# Side-chain changes in a nanobody against the toxin RelE

Target, the addiction module toxin RelE: MSYSIKWTPSVLKDMEKLPEKITERIINKIEELKFNPFHYLEHYEGADVYKLRVGDYRALIDVDFSNKILKVRIVGHRRNIYKKF

Starting binder, a 124-residue nanobody (VHH): QVQLVESGGGLVQAGGSLRLSCAASRYNLRIGILAWFRRAPGKEREFVAAINGKSGTTYYADSVKGRFTISRDHAKNTVSLQMNSLRPEDTAVYYCAISIFDGDPYEPEDYDYWGQGTRVTVSA

Computed backbone of the complex, before any changes:
Amino acid sequence: MSYSIKWTPSVLKDMEKLPEKITERIINKIEELKFNPFHYLEHYEGADVYKLRVGDYRALIDVDFSNKILKVRIVGHRRNIYKKF
Amino acid sequence: QVQLVESGGGLVQAGGSLRLSCAASRYNLRIGILAWFRRAPGKEREFVAAINGKSGTTYYADSVKGRFTISRDHAKNTVSLQMNSLRPEDTAVYYCAISIFDGDPYEPEDYDYWGQGTRVTVSA
């Protein structure tokens, strides 16, 4: 049993601005979560919000445990991620 | 904005082949589910085929299994549908669609981006 990934239009738009190499690393890391979400996720402000580290980048992910869905809410550079709150 | 443009439709005799292509712009085809749907006159949209953009896992409606092949080309940023052994009941407008959710691929209501469609007519 594996999780499904739900992206958001705003995250996809932000990722379009990144170098392709960085975008691929982010996508690959998120895909790894499908099979073992807790290996890389750190709990972040709220019961179902988690942080994923990908080099200098971060993704904030809502986890729907009941439906096994990982929703990618925000992606950004570690220096800028807090400004998106 | 994301745009999907289909091509390759036309008129073909039963038993023939067509290859549909869908060019995507401003979308990374490694994300989500890439699909073809069709609408025959007087019917609702029906699922034809899908491919998970990252994994390459494919899905087909029973009515097209063994005859149709979905593929994607990340370098050209296109999704294709090779249609062989065409039958009159394959006559429809074919739509390219993308879902940013990589769950079950079967329901048209779950898809976020749609092309304008390309008409396929299969004569007896």
């Amino acid at each position: 049993m594996s999780y499904s990934i739900k992206w958001t239009p705003s995250v996809l738009k932000d990722m379009e601005k990144l170098p392709e190499k960085i975008t691929e690393r982010i996508i690959n890391k998120i895909e790894e979560l499908k099979f073992n979400p807790f290996h890389y996720l750190e709990h972040y402000e709220g019961a179902d919000v988690y942080k994923l580290r990908v080099g200098d980048y971060r993704a904030l992910i809502d986890v729907d445990f009941s439906n096994k869905i990982l929703k990618v809410r925000i992606v950004g550079h570690r220096r800028n991620i807090y400004k998106k709150f | 904005q994301v745009q999907l443009v289909e091509s390759g439709g036309g008129l073909v005799q039963a038993g023939g082949s067509l290859r549909l292509s869908c060019a995507a712009s401003r979308y990374n085809l490694r994300i989500g589910i890439l699909a073809w749907f069709r609408r025959a006159p007087g019917k609702e949209r029906e699922f034809v085929a899908a491919i998970n953009g990252k994994s390459g896992t494919t899905y087909y409606a029973d009515s097209v299994k063994g005859r149709f092949t979905i593929s994607r080309d990340h370098a050209k940023n296109t999704v294709s549908l090779q249609m062989n052994s065409l039958r009159p009941e394959d006559t429809a407008v074919y739509y390219c669609a993308i879902s940013i959710f990589d769950g079950d691929p079967y329901e048209p209501e779950d898809y976020d981006y749609w092309g304008q469609g390309t008409r396929v007519t299969v004569s007896a």

The site on RelE combined a strand and loop, from S4 to T8, with a helical surface that included P9, L12, I27, N28, E31 and K34. In the starting design, the binder's CDR3 ran along the strand and loop, making backbone hydrogen bonds to target I5 and W7. CDR1 met a hydrophobic patch formed by target W7, L12 and I27, while CDR2 reached target N28 and E31. Numbering is sequential along each chain and follows no antibody scheme.

All structures and binding outcomes here were computed, and none was checked by experiment. Each candidate carried one change and was compared with its parent, the best design at that point.

## 1. D102Y

Binder D102, in CDR3, lay against target I5, hydrogen-bonded to its backbone and formed a salt bridge with target K34, close to the like-charged E31. The D102Y candidate looked like a far worse binder than the parent in the prediction. It had no reliable pose, but losing the salt bridge and adding a bulky ring were plausible causes.

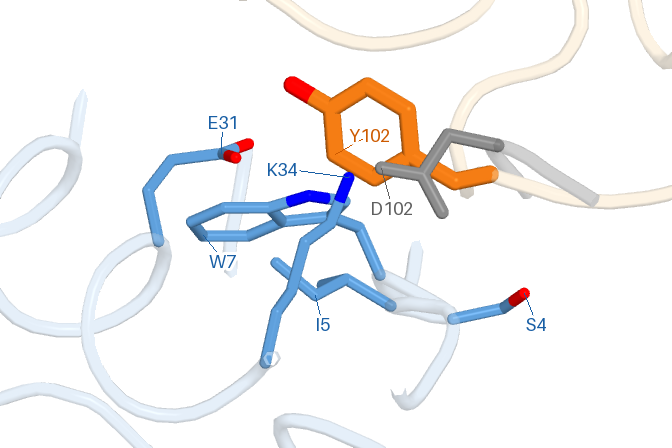
D102Y laid onto the parent's pose near target S4, I5, W7, E31 and K34, with the old side chain gray, the new one orange and target residues blue. Here and below, any dashes link polar atoms that lie close in one sampled model; the description keeps to bonds found in a majority of the models.

## 2. D102F

Phenylalanine, an aromatic without tyrosine's hydroxyl, replaced binder D102 beside target I5 and K34. What D102F did was sharply reduce predicted binding. The binder could not be placed with confidence, which suggested that the hydroxyl had not been the problem: both rings removed the charge that paired with target K34.

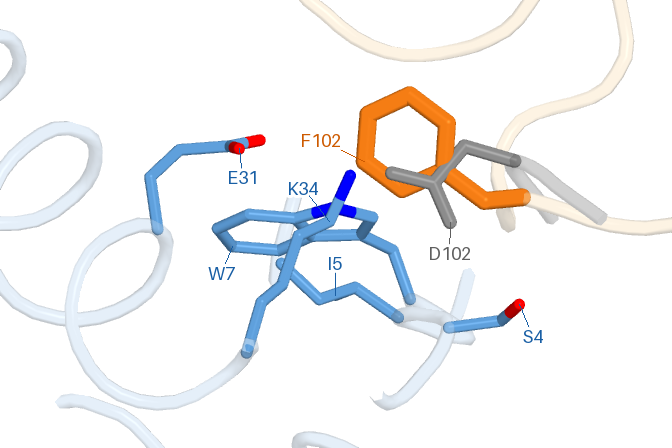
D102F laid onto the parent's pose, with target S4, I5, W7, E31 and K34.

## 3. I31L

Binder I31, in CDR1, nestled against target W7, L12 and I27, and was changed to its isomer leucine. The I31L complex was predicted to bind far less tightly than the parent's. No dependable pose emerged. Since size and hydrophobicity hardly changed, the patch appeared sensitive to side-chain shape.

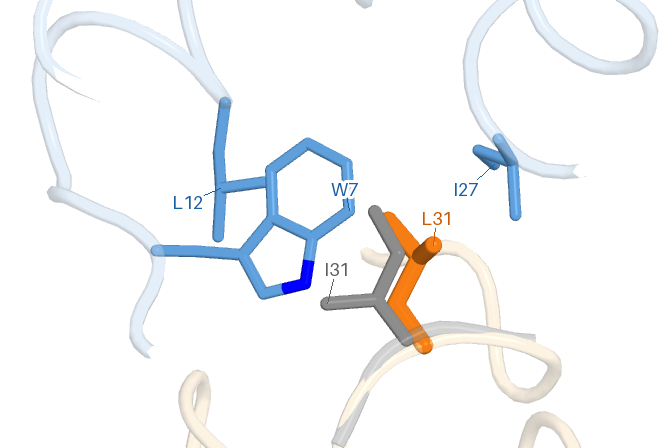
I31L overlaid on the parent's pose, beside target W7, L12 and I27.

## 4. D102R

Arginine reversed the charge of binder D102, which sat near both the acidic E31 and the basic K34 of the target. With D102R, the modelled binder held the target far less firmly. Its placement was uncertain. Any attraction to target E31 apparently could not offset a longer, positive side chain facing K34.

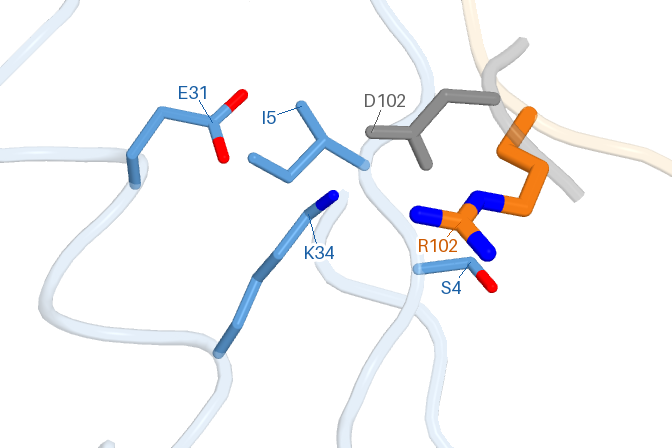
D102R laid onto the parent's pose, with target S4, I5, E31 and K34.

## 5. I100L

Binder I100, in CDR3, shared a backbone hydrogen bond with target W7 and rested against W7, T8, P9 and L12. I100L was expected to raise affinity greatly, and this candidate became the parent.

Leucine kept the same partners. Elsewhere, binder R26 gained a salt bridge with target E16 and binder Y27 met target L12, while binder F101 lost contact with target I5. Moving the side-chain branch farther from the backbone may have let the nanobody settle so that more of CDR1 engaged.

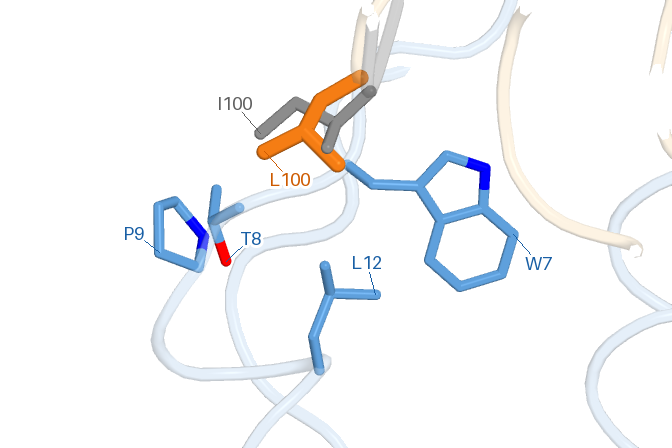
I100L with target W7, T8, P9 and L12.

## 6. R30I

Binder R30, in CDR1, leaned on target I27 and was changed to the shorter, uncharged isoleucine. The R30I candidate looked like a worse binder than the parent when modelled. Isoleucine still touched target I27, so the contacts did not explain the drop, although arginine's charge may have suited the acidic residues nearby.

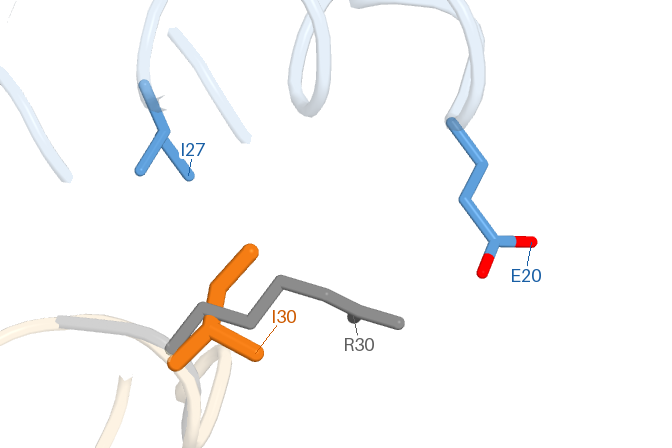
R30I with target E20 and I27.

## 7. F101W

Binder F101, in CDR3, lay across target S4, K6 and I69. The predicted effect of F101W was to boost binding, and it was carried forward alongside I100L.

Tryptophan stayed against target S4 and K6 and added a hydrogen bond to S4. The contact with target I69 disappeared, as did that between binder R30 and target I27. The indole probably suited this polar stretch of strand by combining a flat packing surface with a hydrogen-bond donor.

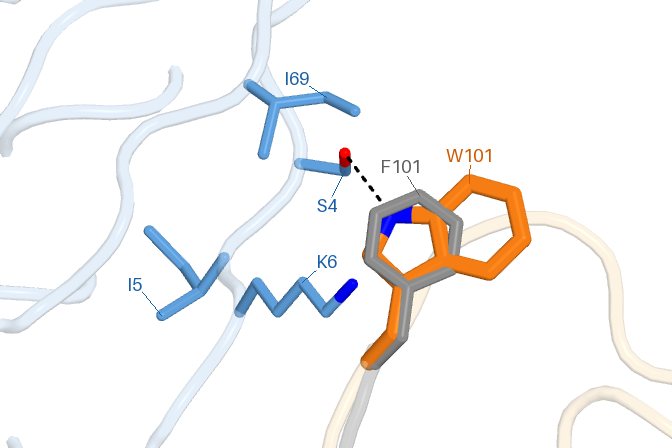
F101W with target S4, I5, K6 and I69.

## 8. N28L

The binder's own N28, in CDR1, only grazed target T23 and I27. The complex with N28L was computed to bind less tightly than the parent's.

Leucine made just a glancing contact with target L12, but its neighbours shifted. Binder R26 moved its salt bridge from target E16 to E20, and binder Y27 left target L12 for E16. The asparagine may therefore have helped hold CDR1 in a favorable position.

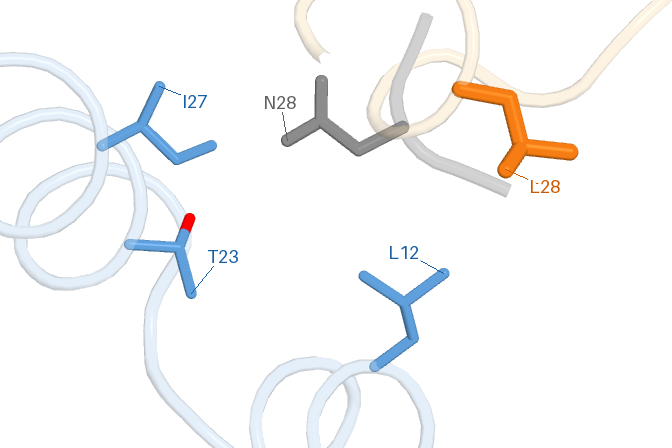
Binder N28L with target L12, T23 and I27.

## 9. Y113N

Binder Y113, at the end of CDR3, had only marginal contact with target P9 and L12. With Y113N, the binder was predicted to hold the target far less firmly, and it had no trustworthy pose. Such light contact did not account for so large a loss. The ring may have supported the binder's own loops.

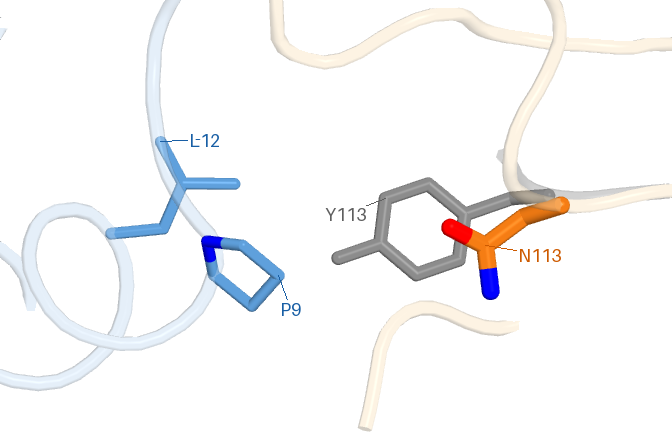
Y113N overlaid on the parent's pose, beside target P9 and L12.

## 10. W101R

Binder W101 covered target S4 and K6 and hydrogen-bonded to S4. W101R was expected to lower affinity greatly, and the binding geometry was left unresolved. Arginine can also donate hydrogen bonds, so the likelier causes were the missing aromatic surface and a positive charge beside target K6.

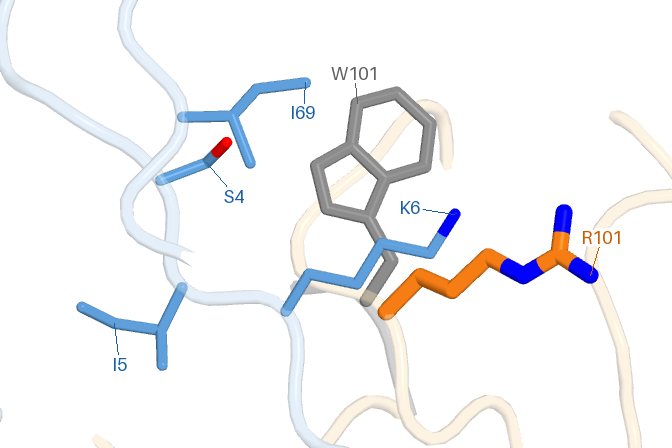
W101R laid onto the parent's pose, with target S4, I5, K6 and I69.

## 11. Y27V

Binder Y27, in CDR1, rested on target L12 and was changed to the smaller valine. In the prediction, the Y27V candidate looked like a much poorer binder than the parent. Its pose was too uncertain to interpret. Valine, though hydrophobic, may have been too short to reach target L12 or to support the loop.

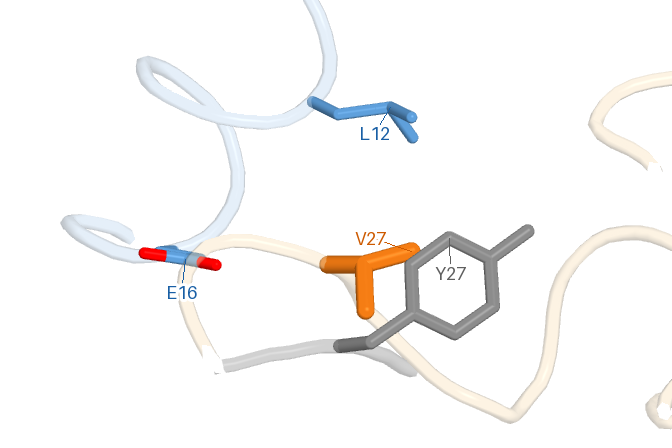
Y27V with target L12 and E16.

## 12. I31F

Phenylalanine replaced binder I31 in the patch formed by target W7, L12 and I27. What I31F did was cut predicted binding by a large margin.

The ring touched the same residues. Binder R30 gained a salt bridge with target E24, while binder R26 lost its packing against target E16. These shifts did not clearly explain the size of the loss; a broad, rigid ring may simply have fitted the patch poorly.

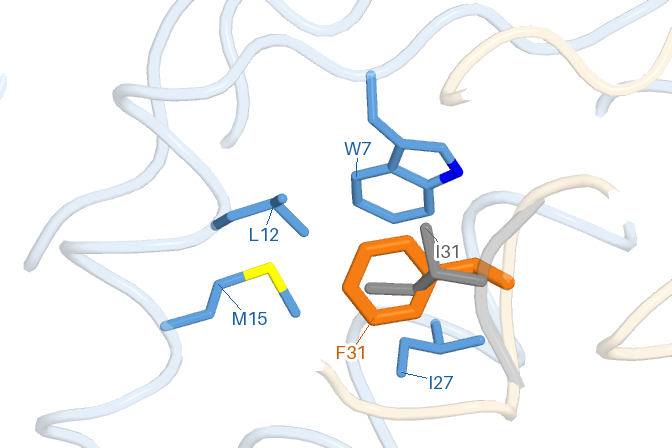
I31F with target W7, L12, M15 and I27.

## 13. D102G

Glycine removed the side chain of binder D102, which touched target I5 and paired with K34. The D102G complex was predicted to bind far less tightly than the parent's, with no well-defined pose. Bulk alone therefore could not explain the losses at this position. The missing carboxylate was the likely common cause, perhaps compounded here by a looser backbone.

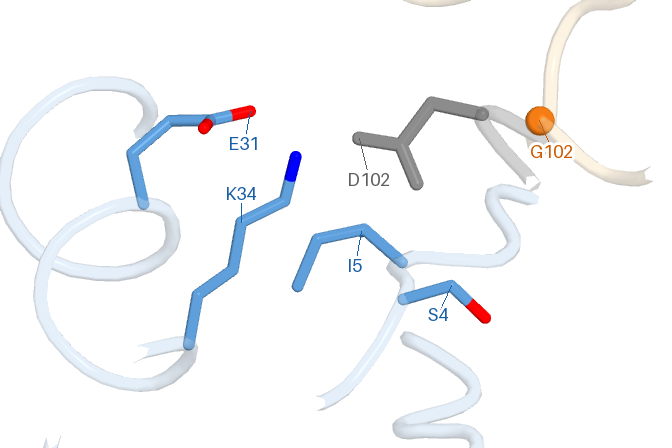
D102G overlaid on the parent's pose, beside target S4, I5, E31 and K34.

## 14. D102Q

Glutamine put a longer, neutral amide in place of binder D102, next to target I5, E31 and K34. With D102Q, the modelled binder held the target much less firmly and could not be reliably positioned. Hydrogen-bonding ability apparently did not substitute for aspartate's charge and short reach.

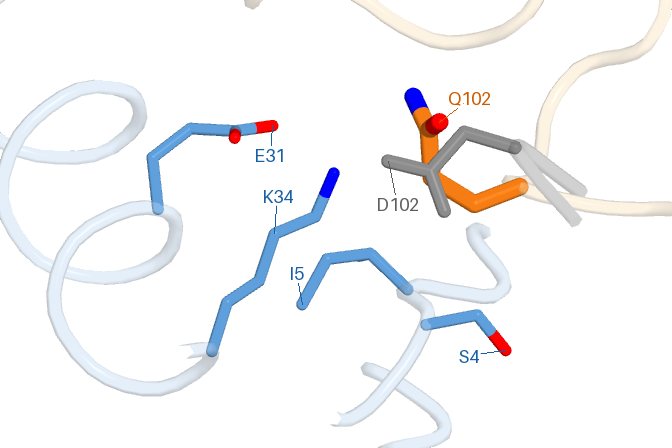
D102Q laid onto the parent's pose, with target S4, I5, E31 and K34.

## 15. I31T

Binder I31, against target W7, L12 and I27, was changed to threonine, which branches at the same carbon. I31T was expected to lower affinity steeply, and no credible arrangement of the complex emerged. A smaller side chain bearing a hydroxyl probably covered the hydrophobic patch poorly.

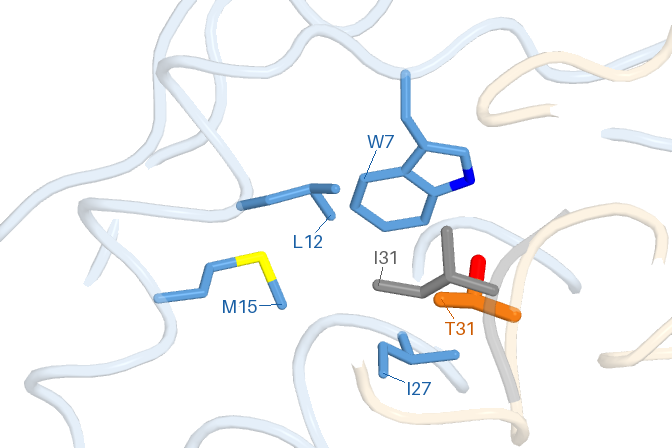
I31T overlaid on the parent's pose, beside target W7, L12, M15 and I27.

## 16. G103S

Binder G103, in CDR3, just brushed target S4. The G103S candidate looked like a weaker binder than the parent when modelled. Serine's contact with target S4 was also faint, and binder W101 lost its packing against that residue. Glycine may have supplied the room or backbone freedom that seated the indole.

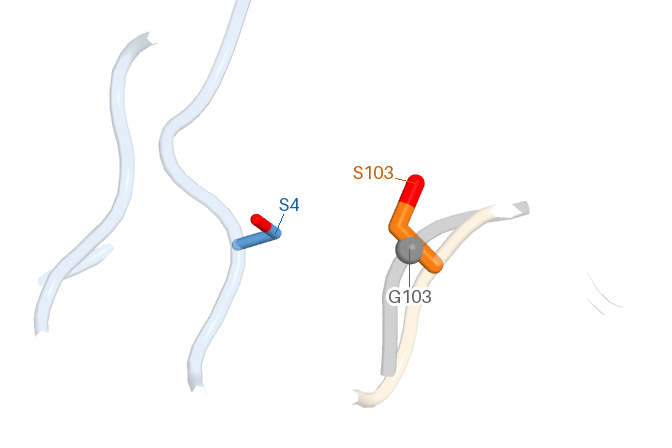
G103S with target S4.

## 17. K54Y

Binder K54, in CDR2, lay along target I27 and E31 and hydrogen-bonded to target N28. The computed effect of K54Y was to strengthen binding, and this candidate became the parent.

Tyrosine kept those contacts, including the hydrogen bond, and also packed against target N28. Its ring probably covered the helix more fully while still offering a polar group. A positive charge seemed unnecessary here, despite the nearby target E31.

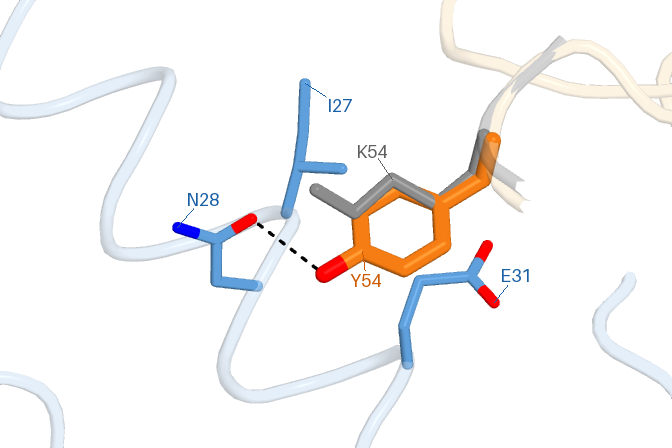
K54Y with target I27, N28 and E31.

## 18. Y54D

Binder Y54 spanned target I27, N28 and E31, with a hydrogen bond to N28. The Y54D complex was predicted to bind less tightly than the parent's. Aspartate lost target I27 and N28 and brought a negative charge against E31. Reduced coverage and repulsion probably outweighed a regained contact between binder R30 and target I27.

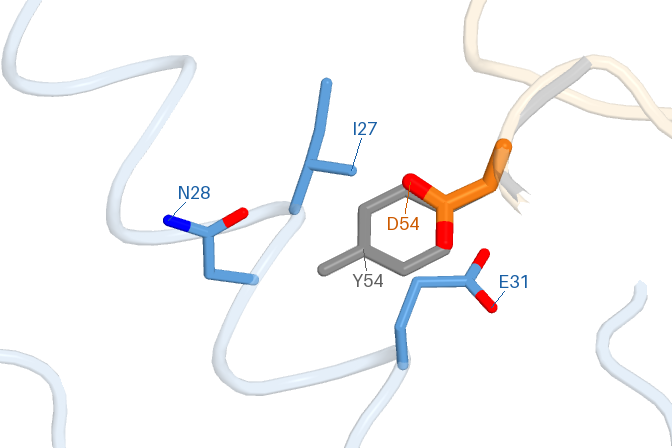
Y54D with target I27, N28 and E31.

## 19. I31M

Unbranched methionine replaced binder I31 against target W7, L12 and I27. With I31M, the binder was predicted to hold the target about as firmly, and the parent was retained. Methionine kept the same partners, and binder R30 touched target I27 again. Its flexible, nonpolar chain may have adapted to the patch where leucine and phenylalanine could not.

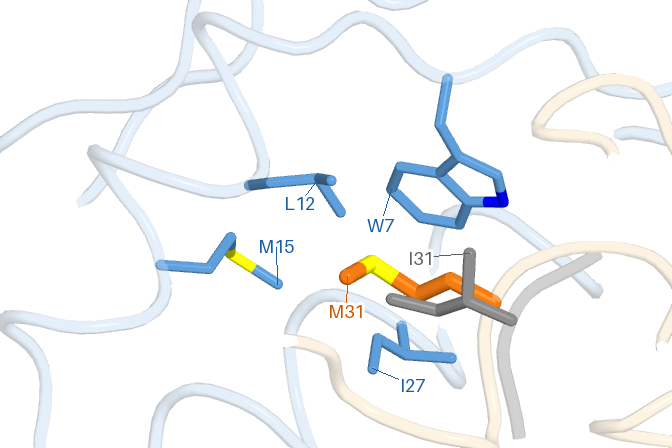
I31M with target W7, L12, M15 and I27.

## The best design and what RelE wants from a binder

The best design carried K54Y+I100L+F101W and was predicted to bind far better than the starting nanobody, with a confidently modelled interface.

Final sequence: QVQLVESGGGLVQAGGSLRLSCAASRYNLRIGILAWFRRAPGKEREFVAAINGYSGTTYYADSVKGRFTISRDHAKNTVSLQMNSLRPEDTAVYYCAISLWDGDPYEPEDYDYWGQGTRVTVSA

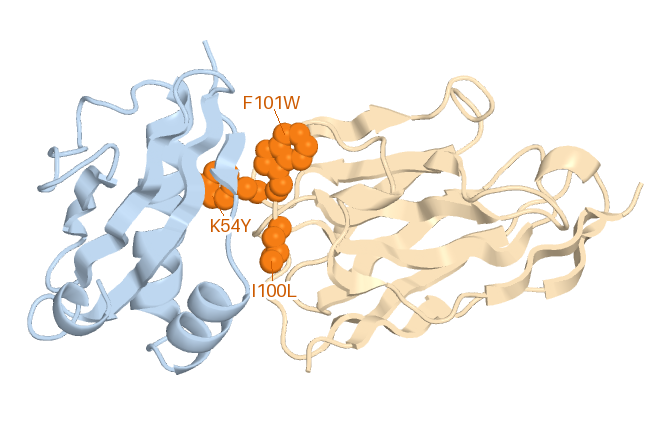
The final complex, with the target pale blue, the binder pale orange and the side chains that differ from the start as orange spheres.

The predictions favored a CDR3 that paired its backbone with target I5 and W7. Binder position 100 did much better with leucine than isoleucine, and position 101 favored an aromatic, preferably tryptophan, which hydrogen-bonded to target S4. Position 102 called for aspartate facing target K34: aromatic, basic, amide and glycine replacements all fared far worse.

On the helical surface, the predictions favored isoleucine or methionine at binder position 31, against target W7, L12 and I27. Leucine, phenylalanine and threonine were all costly there, suggesting that shape mattered as well as hydrophobicity. At binder position 54, tyrosine across target I27, N28 and E31 was preferred to lysine or aspartate.

Around this core, the best model set binder Y27 on target L12 and paired binder R26 and R30 with target E16 and E24, respectively. The predictions argued against shrinking binder Y27 or trading R30 for isoleucine. They also favored keeping binder N28, G103 and Y113, where the changes tried lowered expected binding even though these residues scarcely reached RelE.